The target is a winged helix-turn-helix transcriptional regulator from Sphingomonadales. Its sequence: MKPTDLAELKVNATRMAGRLRLMSHPERLLMLCRMDEGEVSVTELVGLTGLSQSAVSQHLALLRDEGVVSIRGEAQTRFYSLSDPIVRGTIHALCDLCEQHCV

The binder is a nanobody aimed at a mostly helical site, and it starts as: QVQLVESGGGLVQAGGSLRLSCAASGSTSGLGRMGWYRQAPGKQREVVATSKGSGYTNYADSVKGRFTISRDNDKNTVDLQMNNLKPEDTADYYCRAMQFLPGGEIRYYWGQGTQVTVSS

In silico complex, binder last:
């Protein structure tokens, strides 16, 4: 194994681990799964998670700062959706496996 | 509560086409992915195709290239265009929908099914 190959593996593993850590929080995972189904308002995410609006906003700020979500404004409402291909792909894979094993 | 109503099933010759339609009604807030499943006599129910509100679609290997799922998020409908039908596609076809509910509950709904028979 070449040193360059090991260094590339470590960088990729660190990046992947960071994305997995973002998904490991139960309420954040639920929000991500919902956002993967289509754009969603903060009000709906508050209802879905049962968290306070400030807690939901803190999770969304984290996800936005990491580049995982996109925001679309409409009047006074913000709609969130998934934009990170790694997180989307991971959630798609989990959903597809669940379709095959949980049906 | 969500109600799913399927239509479009019937008898068709091999090589033919059918279009299935599913409409969701009732309390449809929070609907997630919708899809088509099928169950042939003596077999387990299997996924055929799914569509998320985001536009992501997934297909069973056995129908790729022949079936196309399409979704209208405004009407809460999901259609399955089935082309180049084969006798092995004969089954009861069921619509399924996922719903995100307050408090983290995820609920699933099934339609009553529509029969597709493909004769040789």
């Amino acid at each position: 194994m070449k040193p360059t190959d090991l260094a590339e593996l470590k960088v990729n593993a660190t990046r992947m681990a960071g994305r997995l850590r973002l998904m490991s929080h139960p309420e954040r995972l639920l929000m991500l799964c919902r956002m993967d189904e289509g754009e969603v308002s903060v009000t709906e995410l508050v209802g879905l998670t049962g968290l306070s609006q400030s807690a939901v906003s803190q999770h969304l700020a984290l996800l936005r700062d990491e580049g995982v979500v996109s925001i679309r404004g409409e009047a006074q409402t913000r709609f969130y959706s998934l934009s990170d291909p790694i997180v989307r792909g991971t959630i798609h894979a989990l959903c597809d496996l669940c379709e095959q094993h949980c049906v | 509560q969500v109600q799913l109503v399927e239509s479009g099933g019937g008898l068709v010759q091999a090589g033919g086409s059918l279009r299935l339609s599913c409409a969701a009604s009732g309390s449809t807030s929070g609907l997630g992915r919708m899809g088509w499943y099928r169950q042939a006599p003596g077999k387990q129910r299997e996924v055929v195709a799914t569509s998320k509100g985001s536009g992501y679609t997934n297909y069973a290997d056995s129908v790729k290239g022949r079936f196309t799922i399409s979704r209208d998020n405004d009407k809460n409908t999901v259609d399955l265009q089935m082309n180049n039908l084969k006798p092995e596609d004969t089954a009861d076809y069921y619509c399924r929908a996922m719903q995100f509910l307050p408090g983290g509950e995820i609920r699933y709904y099934w339609g009553q099914g529509t029969q597709v028979t493909v004769s040789s």

The site includes target L30, C33, R34 and L48, the acidic pair D36 and E37, and a helical stretch bearing H92, C95, D96 and E99. All structures and outcomes here are computed predictions, untested by experiment. Each round makes one swap in the reference, the best design so far, and the swap is kept only where stated.

Problem: What does G32→N do in the binder's CDR1?

Solution: Predicted affinity decreases sharply. Glycine only grazes target E37, and with asparagine the binder cannot be placed reliably. There may be too little room for this polar side chain.

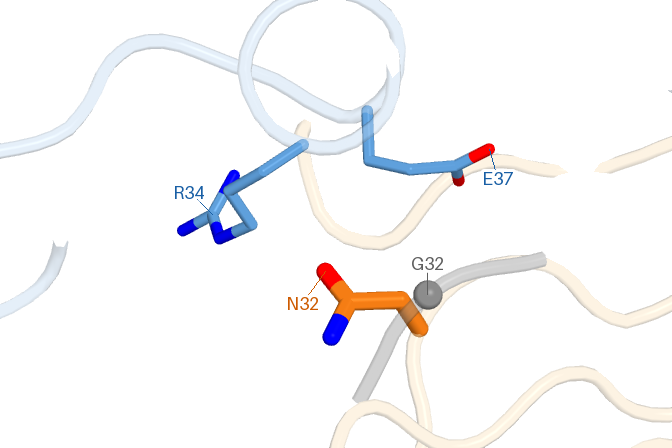
Binder G32→N near target R34 and E37, with the old side chain gray, the new one orange and target residues blue. Here and below, any dashes link polar atoms that lie close in one sampled model; the text goes by what most predictions agree on, which may be fewer bonds.

Problem: How does F100→L fare in the binder's CDR3?

Solution: It ranks far worse. Phenylalanine lies against target L30, C33, R34, E37 and L48, while leucine yields no dependable pose. Hydrophobicity alone seems insufficient for this patch.

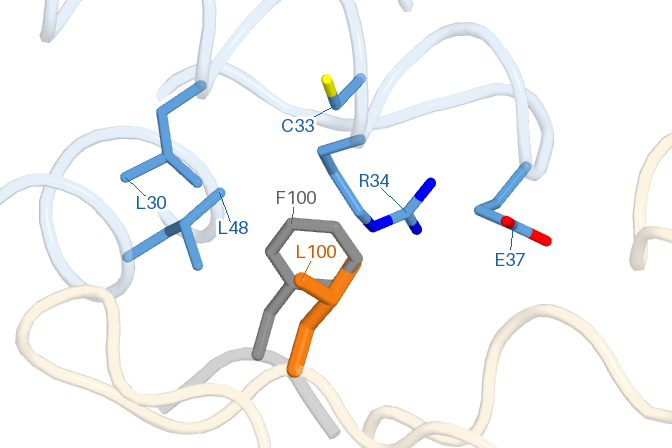
Binder F100→L with target L30, C33, R34, E37 and L48.

Problem: What follows from G53→R in the binder's CDR2?

Solution: The design ranks better and becomes the reference. Glycine makes a backbone hydrogen bond with target E37. Arginine still bonds to E37 through its backbone and also rests against it, as binder S54 now does. No salt bridge appears at position 53, so the added packing may explain the gain.

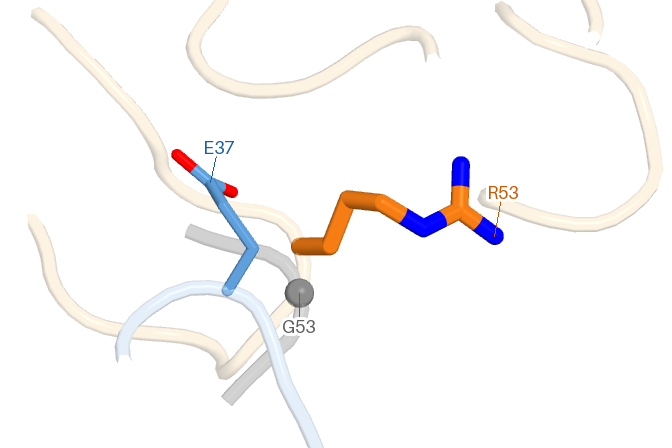
Binder G53→R beside target E37.

Problem: With R53 in place, what does Y56→D do in the binder's CDR2?

Solution: It is predicted to destabilize the complex. Tyrosine leans on target H92 and D96 and hydrogen-bonds to D96, whereas aspartate holds no lasting contact. Binder K52 also loses target H92. A short acid probably cannot reach as far and may be repelled by D96.

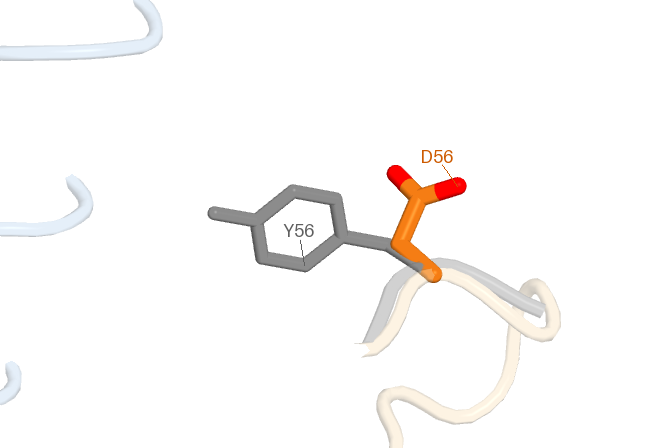
Binder Y56→D, with the old binder laid onto the new pose and no target residue near enough to draw.

Problem: What about Y56→F, which removes only this binder residue's hydroxyl?

Solution: Predicted affinity decreases. The hydrogen bond to target D96 disappears, and so does the ring's packing against H92 and D96. This suggests that the hydroxyl holds the ring in place.

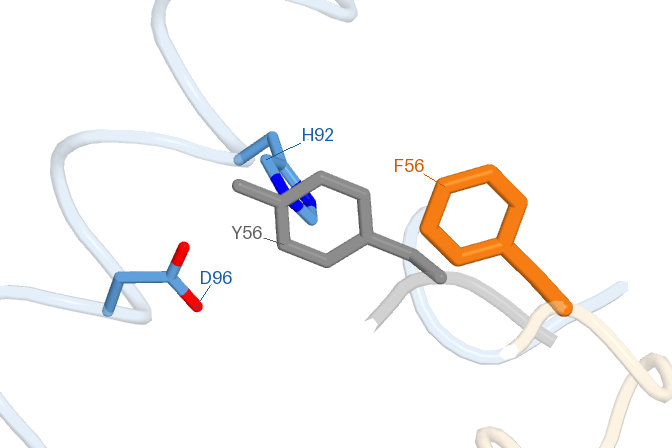
Binder Y56→F near target H92 and D96.

Problem: How does the binder respond to F100→G?

Solution: It ranks far worse than the reference. Glycine has nothing to replace the ring that covers the patch around target L30 and L48, and no trustworthy pose emerges. The ring appears to anchor CDR3.

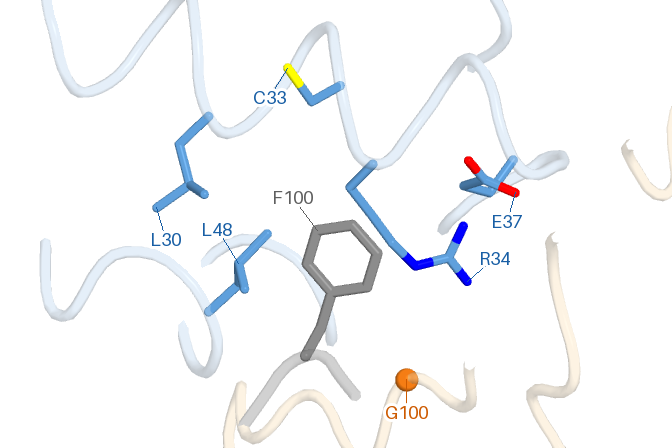
Binder F100→G with target L30, C33, R34, E37 and L48.

Problem: What does G32→A change in the binder's CDR1?

Solution: Predicted affinity stays about level. The new methyl group settles against target E37, which glycine hardly reaches, while binder F100 loses its contact with E37. These changes may cancel out.

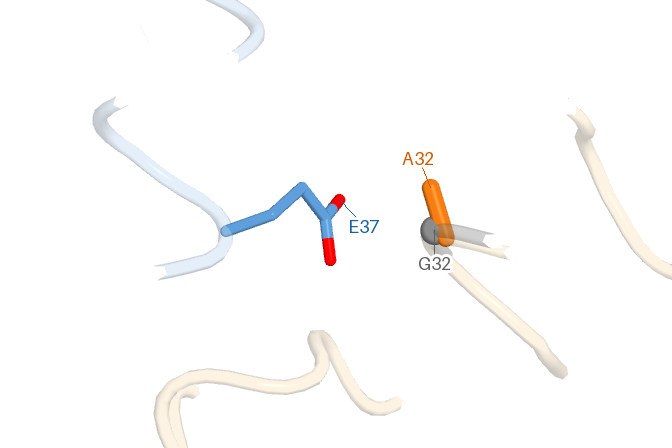
Binder G32→A beside target E37.

Problem: What is the effect of L101→F in the binder's CDR3?

Solution: The ranking is essentially unchanged. Leucine and phenylalanine both merely brush target L48, so the larger ring apparently finds nothing more to cover.

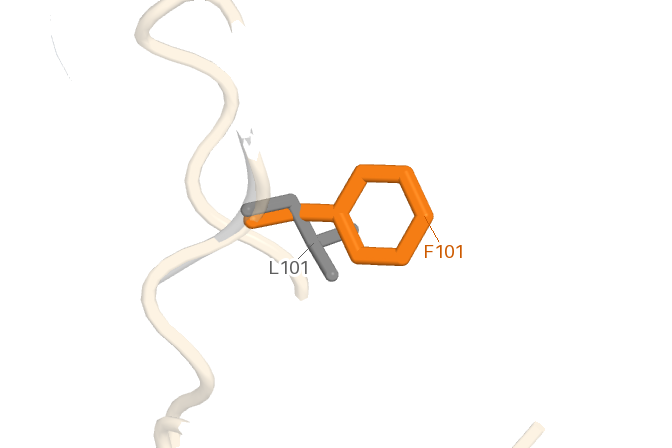
Binder L101→F, with no target residue close enough to draw.

Problem: How does G32→S fare in the binder?

Solution: It ranks worse. Like alanine, serine presses on target E37 while binder F100 loses that contact, so the contacts do not explain the difference. Its hydroxyl may be costly to bury, which would fit the asparagine result too.

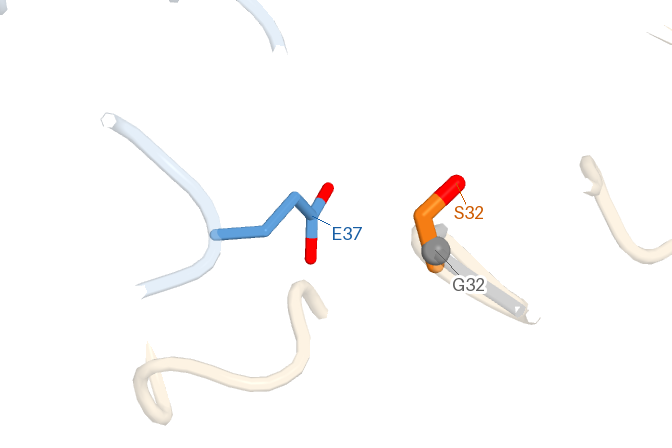
Binder G32→S beside target E37.

Problem: What happens with Y56→H in the binder?

Solution: Predicted affinity decreases greatly. Histidine keeps none of tyrosine's hold on target H92 and D96. Binder K52 also loses target C95, and binder S54 stops packing against target E37, suggesting that the disturbance spreads along CDR2.

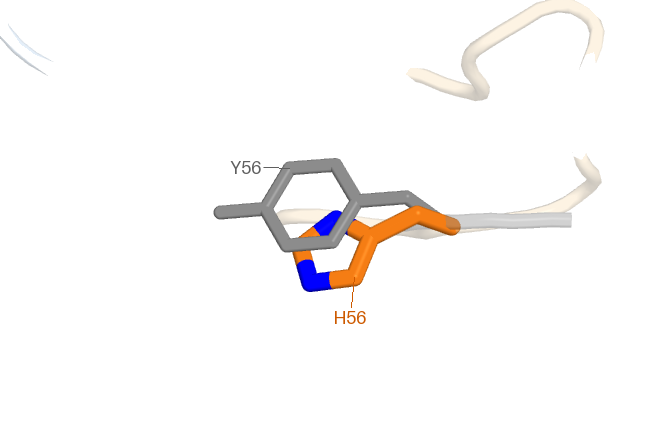
Binder Y56→H, with the old binder laid onto the new pose and no target residue near enough to draw.

Problem: And Y56→R at the same binder position?

Solution: This round ranks about even with the reference. Arginine leaves target H92 and D96 to lie against target R88, despite their like charges. Binder R33 gains salt bridges to target D36 and E37, but it also does so with aspartate or phenylalanine at 56, so the contacts do not clearly explain the tolerance.

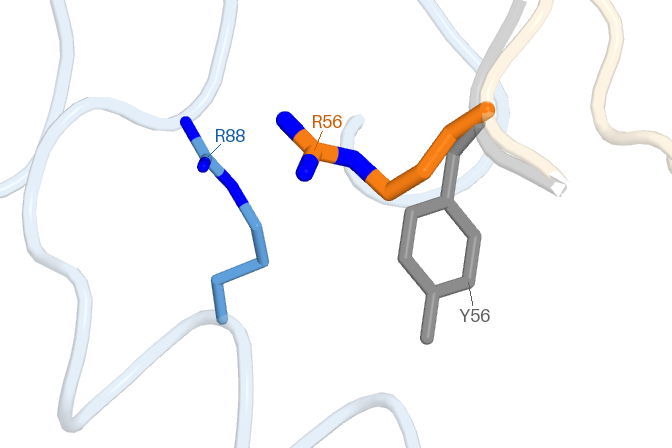
Binder Y56→R near target R88, with the old binder laid onto the new pose.

Problem: What does F100→L do now that the binder carries R53?

Solution: It is again predicted to destabilize the complex severely. Without the ring against target L30, C33, R34, E37 and L48, the binder's placement is uncertain. The gain in CDR2 evidently cannot compensate.

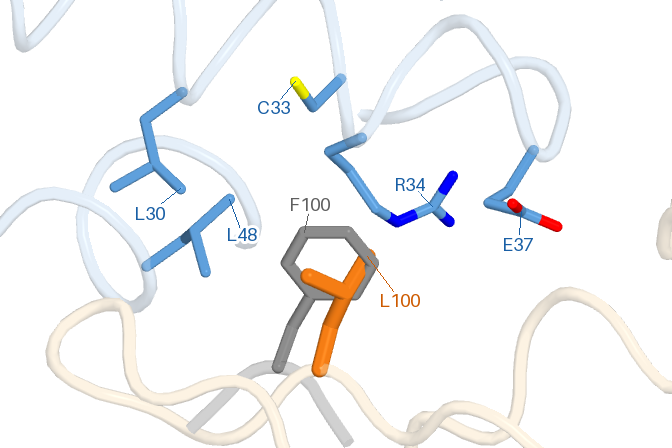
Binder F100→L among target L30, C33, R34, E37 and L48.

Problem: What comes of K52→S in the binder's CDR2?

Solution: Predicted affinity barely moves. Lysine lies along target D36, E37, H92 and C95 and forms a salt bridge with D36, whereas serine only skims D36 and E37. Binder Y37 and R96 lose their bonds to target E99. A new salt bridge from binder R33 to target D96 and a hydrogen bond from binder T50 to target E99 may offset the losses.

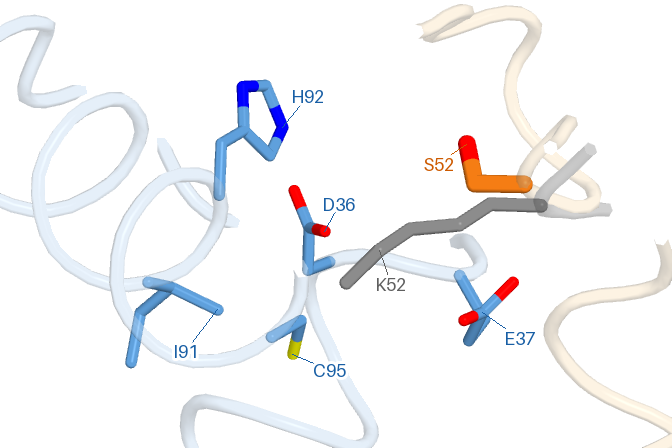
Binder K52→S with target D36, E37, I91, H92 and C95.

Problem: How does F100→R affect the binder?

Solution: The design ranks far worse. Phenylalanine's seat between target L30, C33 and L48 gives way to a pose too uncertain to interpret. A positive charge probably suits neither this largely nonpolar patch nor target R34 beside it.

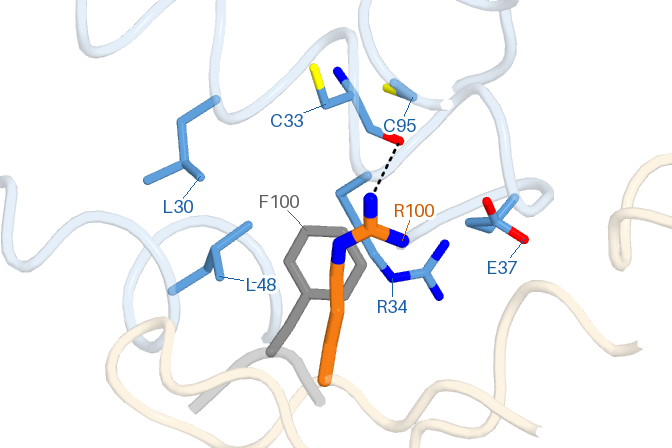
Binder F100→R with target L30, C33, R34, E37, L48 and C95.

Problem: What does S54→N do in the binder's CDR2?

Solution: Predicted affinity decreases. Asparagine keeps serine's hydrogen bonds to the backbone of target D36 and E37, along with its packing on E37. Contacts shift elsewhere, and the loss of the bond from binder Y56 to target D96 may contribute, although binder N58 gains one to D96.

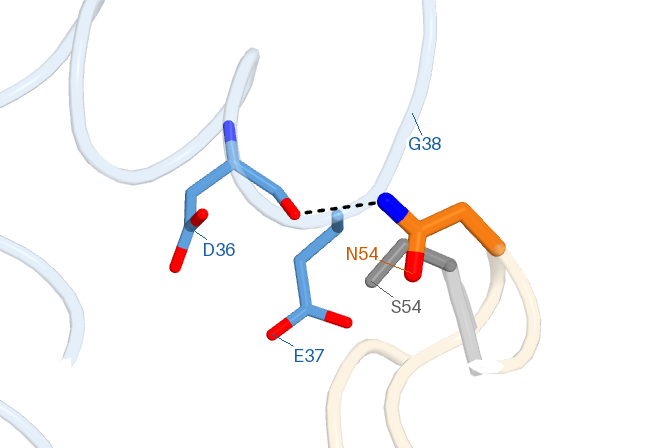
Binder S54→N near target D36, E37 and G38.

Problem: What results from K52→N in the binder?

Solution: Predicted affinity increases greatly, and this design becomes the reference. Asparagine gives up lysine's salt bridge to target D36 and its reach to H92 and C95. It instead hydrogen-bonds to both the side chain and backbone of D36 while staying against E37. Binder R33 and T50 gain the same bonds as with serine at 52, so the direct bonds to D36 are the likelier source of the improvement.

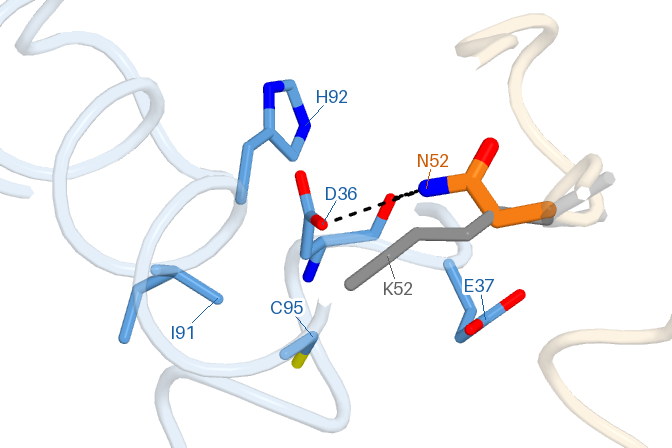
Binder K52→N with target D36, E37, I91, H92 and C95.

The best design overall carries G53→R and K52→N, ranks far better than the start and has a confidently predicted interface. Its sequence: QVQLVESGGGLVQAGGSLRLSCAASGSTSGLGRMGWYRQAPGKQREVVATSNRSGYTNYADSVKGRFTISRDNDKNTVDLQMNNLKPEDTADYYCRAMQFLPGGEIRYYWGQGTQVTVSS

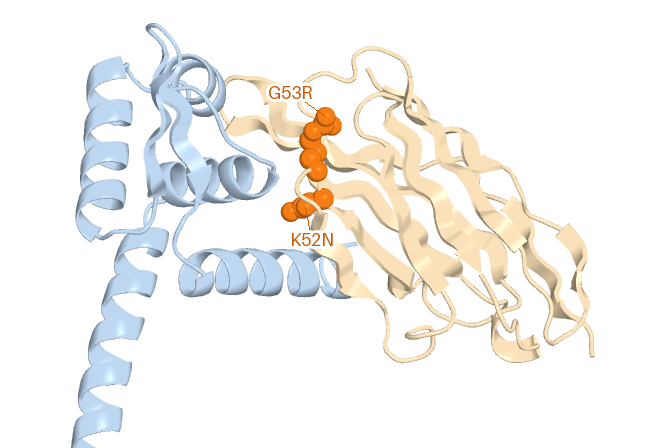
The whole final complex, with the target pale blue, the binder pale orange and the side chains from K52→N and G53→R as orange spheres.

The predictions favor a binder with phenylalanine at 100, covering the patch around target L30, C33 and L48, while the backbone of binder G103 and G104 pairs with the target backbone around L48. Beside target D36 and E37, they favor asparagine at binder position 52 for hydrogen bonding, arginine at 53 for packing and a small serine at 54. Binder Y56 supplies a ring and hydroxyl for target H92 and D96, and binder R33, never varied, supplies a positive charge for target D96 and E99.

Alanine at binder position 32, arginine at 56 and phenylalanine at 101 are tolerated without gain. The predictions argue against serine or asparagine at 32, asparagine at 54, aspartate, phenylalanine or histidine at 56, and leucine, glycine or arginine at 100.